Designing a nanobody against a DUF4143 domain-containing protein

The target is a DUF4143 domain-containing protein from Pseudomonadota, with this sequence: MEVDFVLESTDRQLIGIEVKAAATVTHDDFRGLKKLQTLTGKRFVSGIVLHDGDQALPFGEGLWAVPFAML

The starting nanobody, numbered sequentially along its chain, is: QVQLVESGGGVVQTGDSLMLSCTVSGHTSSVKIKGWFRQTPRKQREFVAAIDTADGTTIYGNSVKGRFTVSRDNAKNMVYLRMNSLKPEDTAVYFCAVAFRATILAFLERKYNYWGQGTQVTVSS

This is the structural model for those sequences.
């Protein structure tokens, strides 16, 4: 399991976070988040790749590329 | 101003458990996030875990997920780090830190306003 950070709420729901120091995000960047999603099932709420680009982009159900600048 | 004092560090063996404590004093009503970082001499400071003081949401770094637990006691202005299944690679100086703004980016050092002096944890083979 190679997700950089895992955020967990008190009701045990999970958000996985990967950090990429680049503007371009591809499906390969979500490999670890997809594995986390499979392993954790219903507890998994969302997977996020934080990137240096300027657009939030969907990459599948519950998976998003989100710019650092939006946070 | 806010002051932080870590305690509970020491020398333990592989597989042991240890609990670190951090007392937060001063202007504590402004504190939104309490976190733990660690540093070895040859590496940059590494994020370990953090907790939101209001809703208790936690975030963990990959290397400690499933082994370490962060918790807080708001009445006593404390944050704790329970470390289970310790390994030699967990050997480091552990720092507590606080942030005045809630954020999902609690893994970034630059989000933290005040830092403790650190406590040494050494895990022997």
């Amino acid at each position: 399991m190679e997700v950089d950070f895992v955020l967990e709420s008190t009701d045990r729901q999970l958000i996985g976070i990967e950090v990429k120091a680049a503007a371009t995000v591809t499906h390969d960047d979500f490999r670890g988040l997809k594995k986390l999603q499979t392993l954790t099932g219903k507890r998994f709420v969302s997977g996020i790749v934080l990137h240096d680009g300027d657009q939030a982009l969907p990459f599948g159900e519950g998976l998003w590329a989100v710019p650092f600048a939006m946070l | 101003q806010v002051q932080l004092v870590e305690s509970g560090g020491g020398v333990v063996q592989t597989g042991d458990s240890l609990m670190l404590s951090c007392t937060v004093s001063g202007h504590t009503s402004s504190v939104k996030i309490k976190g733990w970082f660690r540093q070895t001499p040859r590496k940059q400071r590494e994020f370990v875990a953090a907790i939101d003081t209001a809703d208790g949401t936690t975030i963990y770094g990959n290397s400690v997920k499933g082994r370490f637990t962060v918790s807080r006691d708001n009445a006593k202005n404390m944050v704790y780090l329970r470390m289970n299944s310790l390994k030699p690679e967990d050997t480091a100086v552990y720092f507590c830190a606080v942030a005045f703004r809630a954020t999902i980016l609690a893994f970034l050092e630059r989000k933290y306003n005040y830092w403790g002096q650190g406590t040494q944890v050494t895990v022997s083979s």

All structures and effects on binding here are computed, not measured, and reflect how a structure prediction model judges the interface.

What happens when the binder's Thr58, in CDR2, is changed to Arg? The edit is predicted to boost binding, and this design becomes the incumbent. The model cannot place the starting nanobody reliably, but Arg58 now forms a backbone-to-backbone hydrogen bond with Glu8, in a target strand. That bond does not use the side chain, though a positive charge near the acidic Glu8 may help.

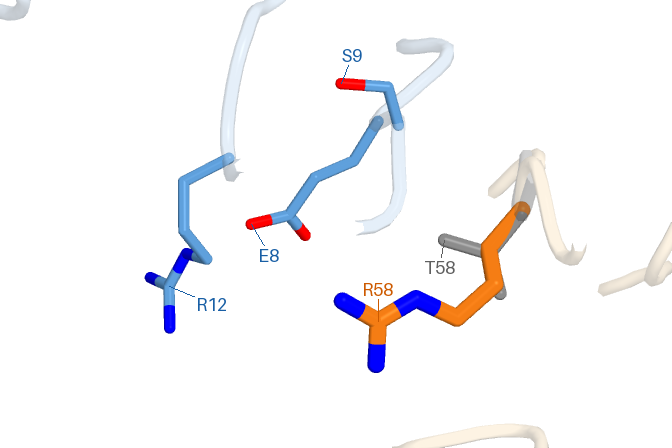
Thr58 to Arg beside target Glu8, Ser9 and Arg12, with the old side chain gray, the new one orange and target residues blue. Only one of the repeated predictions is pictured each time, with dashes for its possible hydrogen bonds; only those that persist from model to model count as bonds in the text.

How does the binder take two CDR3 edits, Leu105 to Phe and Phe107 to Tyr? The pair scores far below the incumbent. Leu105 rests against target Leu71, and Phe107 against target Phe5 and Val19, but the variant has no dependable placement. Either extra bulk or a hydroxyl among nonpolar groups could be responsible.

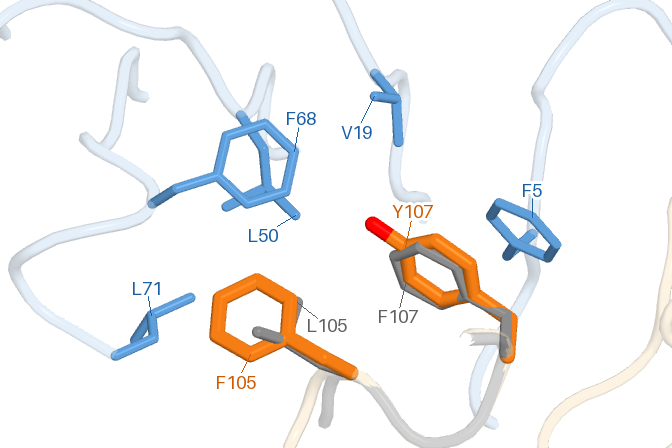
Leu105 to Phe and Phe107 to Tyr, overlaid on the earlier pose, with target Phe5, Val19 and Leu71.

What does Thr57 to Leu do in the binder's CDR2? It is predicted to be tolerated, with about the same rank, so the incumbent stays. Thr57 only grazes target Glu8 and Ser9, whereas the longer leucine lies against both and reaches Leu7. Binder Asn62 also gains a hydrogen bond to target Glu2. Added contacts need not bring a predicted gain.

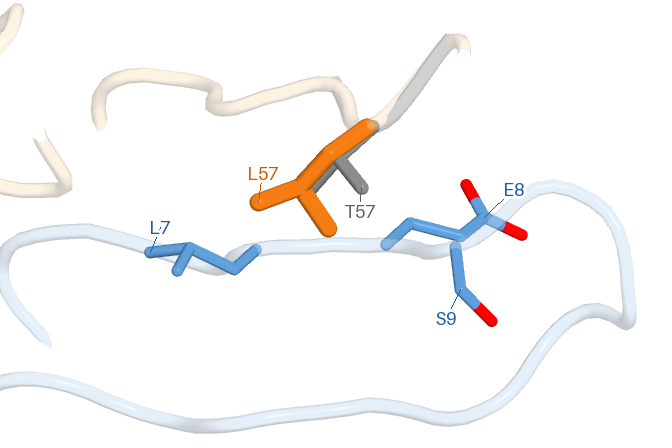
Thr57 to Leu with target Leu7, Glu8 and Ser9.

Next, what of the binder's Asp55 to Glu in CDR2 with Ile104 to Tyr in CDR3? Together they are predicted to diminish binding sharply. Asp55 just brushes target Thr10, while Ile104 nestles against target Leu7 and Leu71. After the edits, the pose is uncertain. A large ring may fit poorly between those leucines, but Glu55 cannot be cleared of blame.

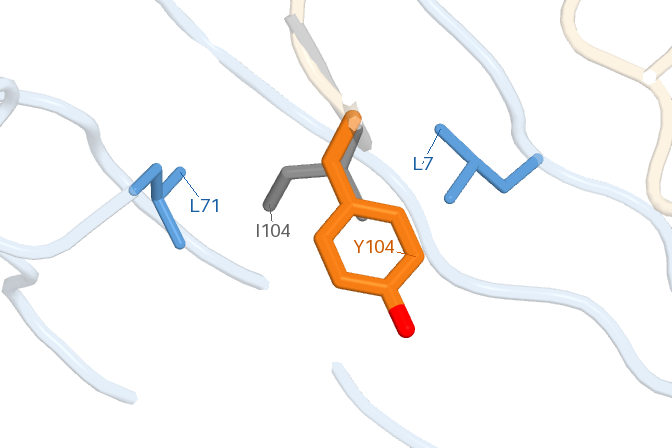
Ile104 to Tyr with target Leu7 and Leu71.

What if the binder's Phe107 alone goes to Leu? The variant ranks far lower. The ring's contacts with target Phe5 and Val19 give way to a complex the model cannot settle. Leucine is also hydrophobic, so this site probably needs the size or flat face of the ring.

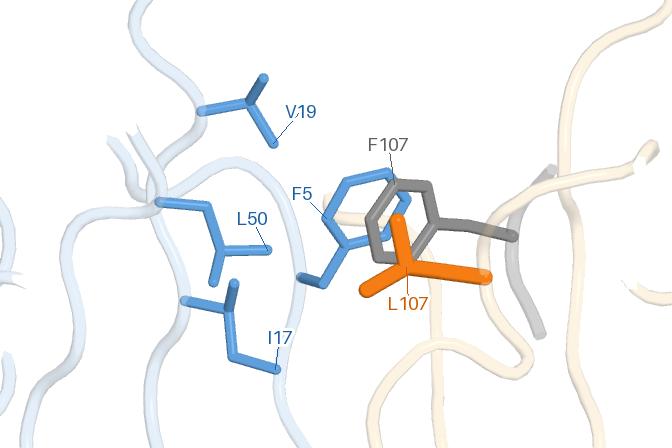
Phe107 to Leu with target Phe5, Ile17, Val19 and Leu50.

How does the binder fare with Arg58 to Asn? It comes out far behind in the prediction. Arg58 holds the backbone bond to target Glu8, and with Asn the docking becomes unreliable. Asparagine could make the same backbone bond, which suggests that arginine's length or charge matters.

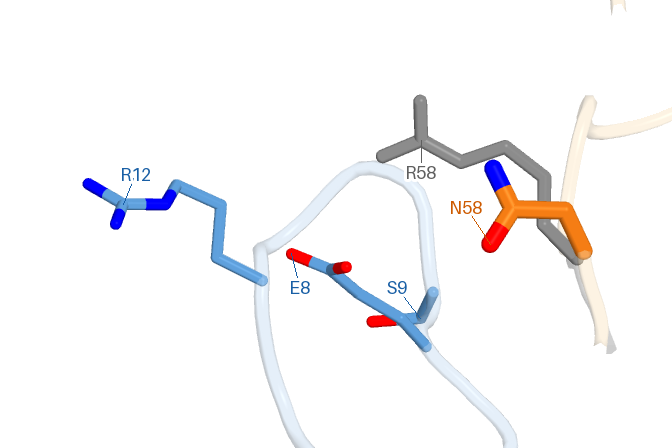
Arg58 to Asn with target Glu8, Ser9 and Arg12.

What follows from the binder's Ile59 to Trp in CDR2 plus Phe107 to Val? This round is predicted to be very damaging. Ile59 sits on target Phe5 and Leu7, and Phe107 on target Phe5 and Val19, but no clear pose survives the edits. Tryptophan may crowd the strand while valine leaves a gap, and the two effects cannot be separated.

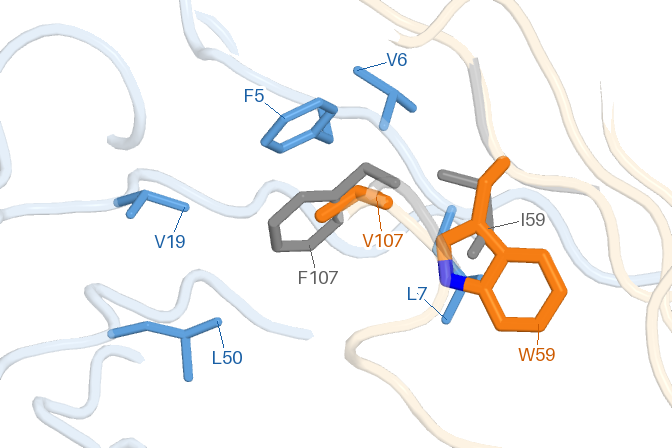
Ile59 to Trp and Phe107 to Val with target Phe5, Leu7 and Val19.

And the binder's Arg58 to Ala? It scores far below the incumbent. The arrangement that pairs position 58 with target Glu8 is no longer predicted with confidence. Thr, Asn and Ala are all shorter than Arg and uncharged, so either property could explain their shared result.

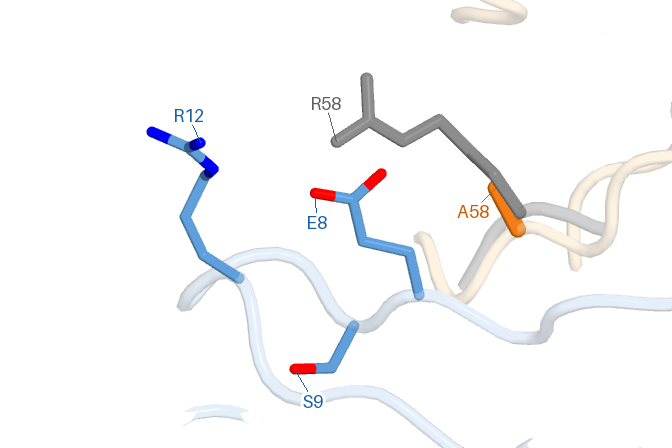
Arg58 to Ala with target Glu8, Ser9 and Arg12.

What is the effect of Ile59 to Pro in the binder? Predicted binding falls steeply. Ile59 covers target Phe5 and Leu7, whereas the proline variant finds no convincing position. Proline has less reach and restricts the backbone, so it probably disturbs the segment running along the target strand.

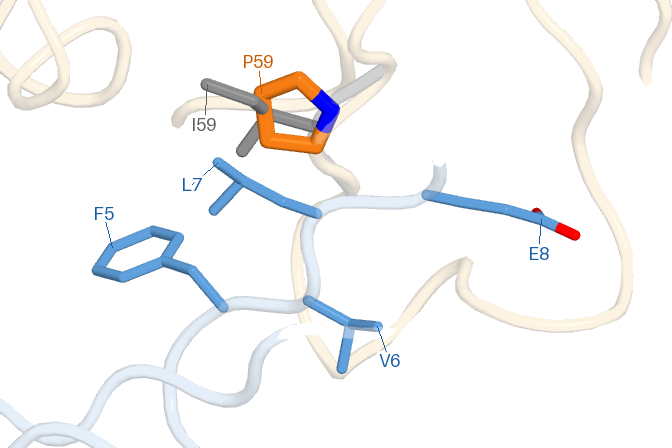
Ile59 to Pro, overlaid on the earlier pose, with target Phe5, Val6, Leu7 and Glu8.

What happens when the binder's Thr57 to Leu is combined with Leu105 to Phe? The pair is predicted to be advantageous, and both edits enter the incumbent. Leu57 again lies along target Leu7, Glu8 and Ser9. Where Leu105 meets only target Leu71, Phe105 also reaches Ile17 and Leu50.

Nearby, binder Phe107 trades target Val19 for Ile17. Target Leu71 loses binder Ile104 but gains Leu108 and a hydrogen bond from Arg110 to its backbone. Since Leu57 alone makes little difference, the ring at 105 probably supplies the gain by filling this hydrophobic patch, perhaps with help from Leu57. That also casts suspicion on Tyr107 in the second round.

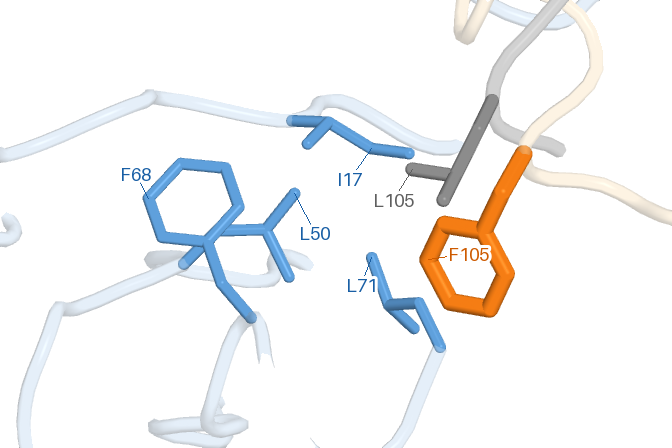
Leu105 to Phe with target Ile17, Leu50, Phe68 and Leu71.

How do the binder's Asp55 to Asn and, in CDR3, Lys111 to Phe perform? They come out ahead in the prediction and are both carried forward. Each edit removes a charge at the rim. Before and after, position 55 only skims target Thr10 and position 111 only skims target Leu71, while binder Leu108 loses its contact with Leu71. The contacts do not explain the gain, and neither edit can be credited alone.

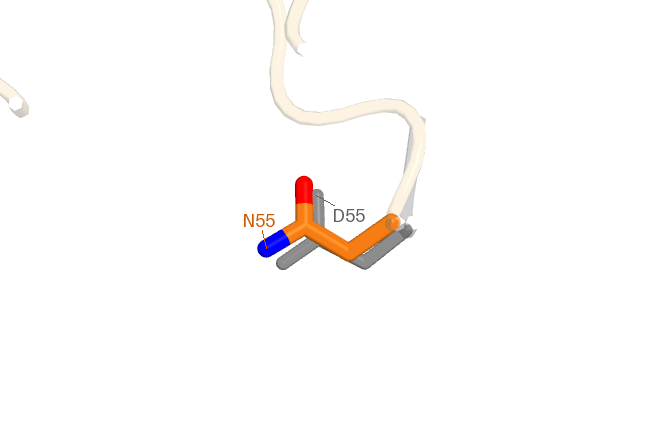
Asp55 to Asn, with no target residue close enough to be drawn.

What about Gly56 to Arg with Leu57 to Val, both in the binder's CDR2? The design ranks far lower than the incumbent. Arg56 adds only a faint touch of target Ser9 to glycine's light contacts with Glu8 and Thr10. Val57 keeps target Leu7 but gives up Glu8 and Ser9. Shorter reach at 57, or the loss of a flexible glycine, may be the cost.

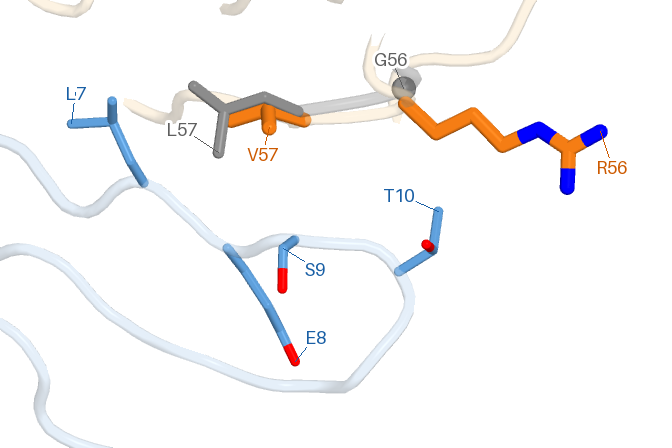
Gly56 to Arg and Leu57 to Val with target Leu7, Glu8, Ser9 and Thr10.

Where do Leu57 to Ile and Arg58 to Val leave the binder? They are predicted to diminish binding greatly. Ile57 retains target Leu7 and Ser9 but not Glu8. Val58 keeps the backbone bond to Glu8 and leans against that residue, while binder Asn62 loses contact with target Val3. The backbone bond is evidently not enough, and the missing arginine is a plausible, though not isolated, cause.

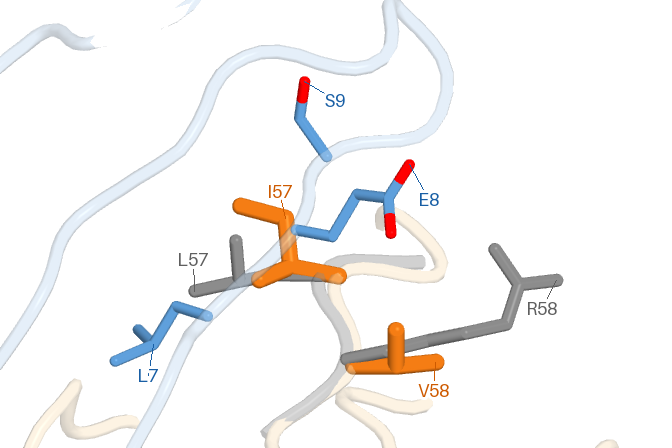
Leu57 to Ile and Arg58 to Val with target Leu7, Glu8 and Ser9.

What if the binder's Leu57 to Ile is paired with Phe107 to Tyr? The score lands far below the incumbent's. Leu57 lines the target strand and Phe107 lies against target Phe5, Ile17 and Leu50, but the variant cannot be docked with any certainty. A hydroxyl would seem poorly suited to those nonpolar neighbours, although Ile57 may contribute.

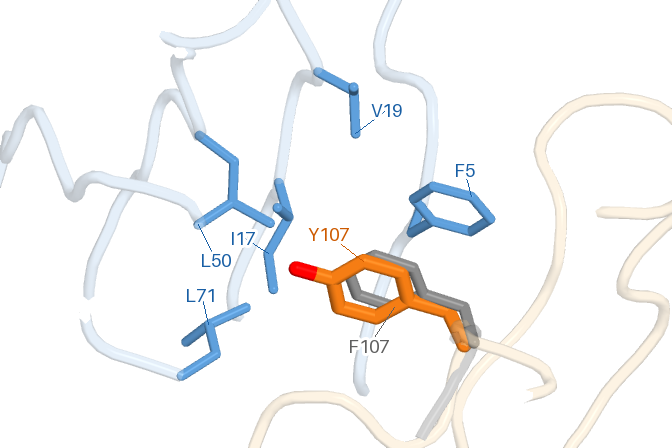
Phe107 to Tyr, overlaid on the earlier pose, with target Phe5, Ile17 and Leu50.

How does the binder's CDR3 respond to Leu108 to Phe and Arg110 to Lys? The prediction puts this pair far behind. Leu108 presses on Phe68 in a target helix, and Arg110 lightly meets target Phe68 and Leu71. With the edits, the pose is in doubt. The ring may be too bulky beside Phe68, or lysine may fail to replace arginine's hydrogen bonding.

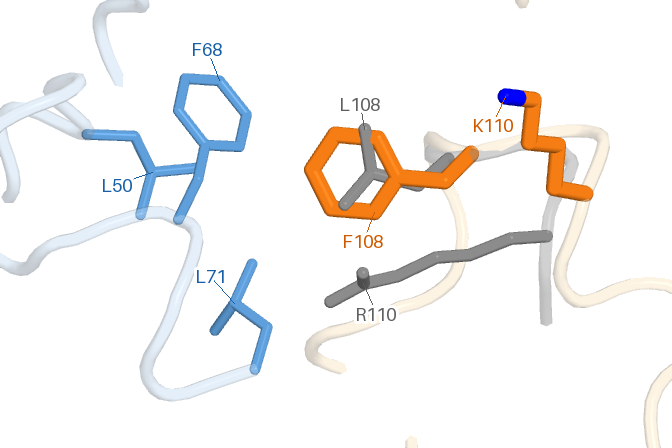
Leu108 to Phe and Arg110 to Lys, overlaid on the earlier pose, with target Phe68 and Leu71.

What comes of the binder's Gly56 to Asp with Leu57 to Ile? The variant ranks lower, though less drastically than the other losing designs. Asp56 makes firmer contact with target Thr10 than glycine does, but Ile57 only grazes target Leu7 and Glu8 and loses Ser9. Looser packing, or a negative charge near target Glu8, could account for the drop.

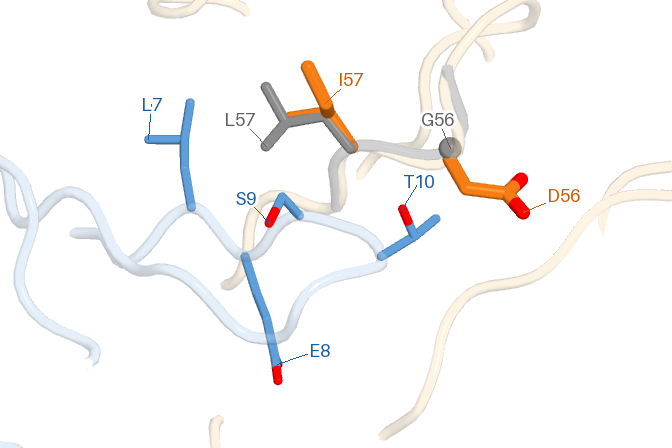
Gly56 to Asp and Leu57 to Ile with target Leu7, Glu8, Ser9 and Thr10.

What do Arg58 to Thr and Ile104 to Val do to the binder? They are predicted to be strongly damaging. Thr58 keeps the backbone bond to target Glu8 and adds another hydrogen bond to that residue's backbone. Val104 holds target Leu7 and adds Ile17, while binder Ile59 and Phe107 regain target Phe5 and Val19, respectively.

However, the backbone pairings of binder Tyr60 with target Val6 and binder Asn62 with target Asp4 disappear. Asn62 bonds differently to Asp4 and leaves target Val3. The loss of strand pairing probably outweighs the new contacts, though either edit could cause it.

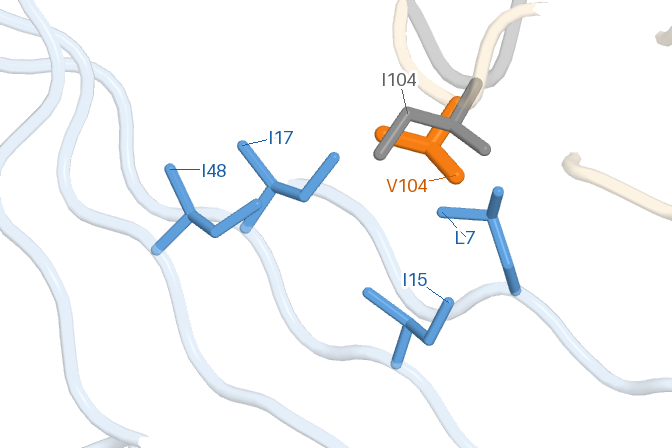
Ile104 to Val with target Leu7, Ile15, Ile17 and Ile48.

How does the binder do with Phe107 to Leu and Phe111 to Tyr? It scores far below the incumbent. Phe107 contacts target Phe5, Ile17 and Leu50, and Phe111 just reaches target Leu71, but the variant has no trustworthy pose. Leu107 has the same effect alone in an earlier round, so it is the likelier cause.

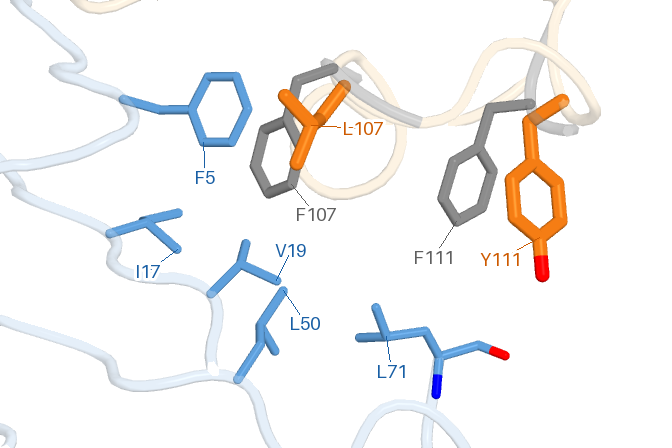
Phe107 to Leu and Phe111 to Tyr, overlaid on the earlier pose, with target Phe5, Ile17, Leu50 and Leu71.

What results from the binder's Ile59 to Asp and Arg110 to Leu? A large loss of binding is predicted. Ile59 rests on target Leu7 and Arg110 skirts target Phe68 and Leu71, whereas the variant's placement is unresolved. Aspartate would put a charge against a nonpolar side chain, a likely penalty, but losing Arg110 may also matter.

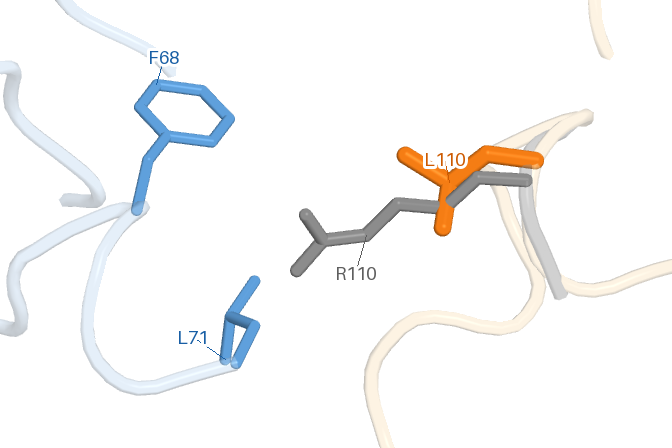
Arg110 to Leu, overlaid on the earlier pose, with target Phe68 and Leu71.

The best design overall carries Asp55 to Asn, Thr57 to Leu, Thr58 to Arg, Leu105 to Phe and Lys111 to Phe. It ranks far higher than the start and has a confidently predicted interface. Its sequence is: QVQLVESGGGVVQTGDSLMLSCTVSGHTSSVKIKGWFRQTPRKQREFVAAIDTANGLRIYGNSVKGRFTVSRDNAKNMVYLRMNSLKPEDTAVYFCAVAFRATIFAFLERFYNYWGQGTQVTVSS

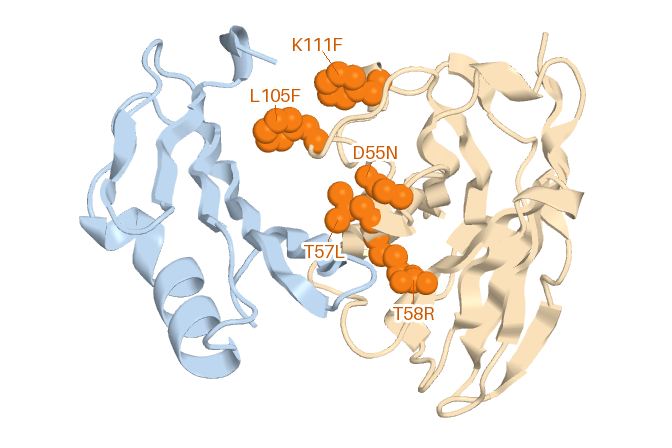
The whole final complex, with the target pale blue, the binder pale orange and side chains that differ from the start as orange spheres.

The predictions favor a binder that pairs with the target's first strand, through backbone bonds from binder Arg58, Tyr60 and Asn62 to target Glu8, Val6 and Asp4. Long, positive arginine is preferred at 58. Nonpolar side chains line this stretch, with binder Leu57, Ile59 and Ile104 on target Leu7, and framework Phe47 on target Phe5. Framework Lys65 also lies against target Val6.

They also favor phenylalanines on the adjoining hydrophobic surface. Binder Phe105 covers target Ile17, Ile48, Leu50 and Leu71, and binder Phe107 covers target Phe5, Ile17 and Leu50, with Leu108 against target Phe68. At the rim, uncharged Asn55 and Phe111 are favored as a pair.

The clearest things to avoid in the binder, on these predictions, are short neutral residues at 58, proline at 59 and leucine at 107. Evidence from paired edits also argues, less firmly, against Tyr or Val at 107, Trp or Asp at 59, Ile or Val at 57, and replacing Gly56, Ile104, Leu108 or Arg110.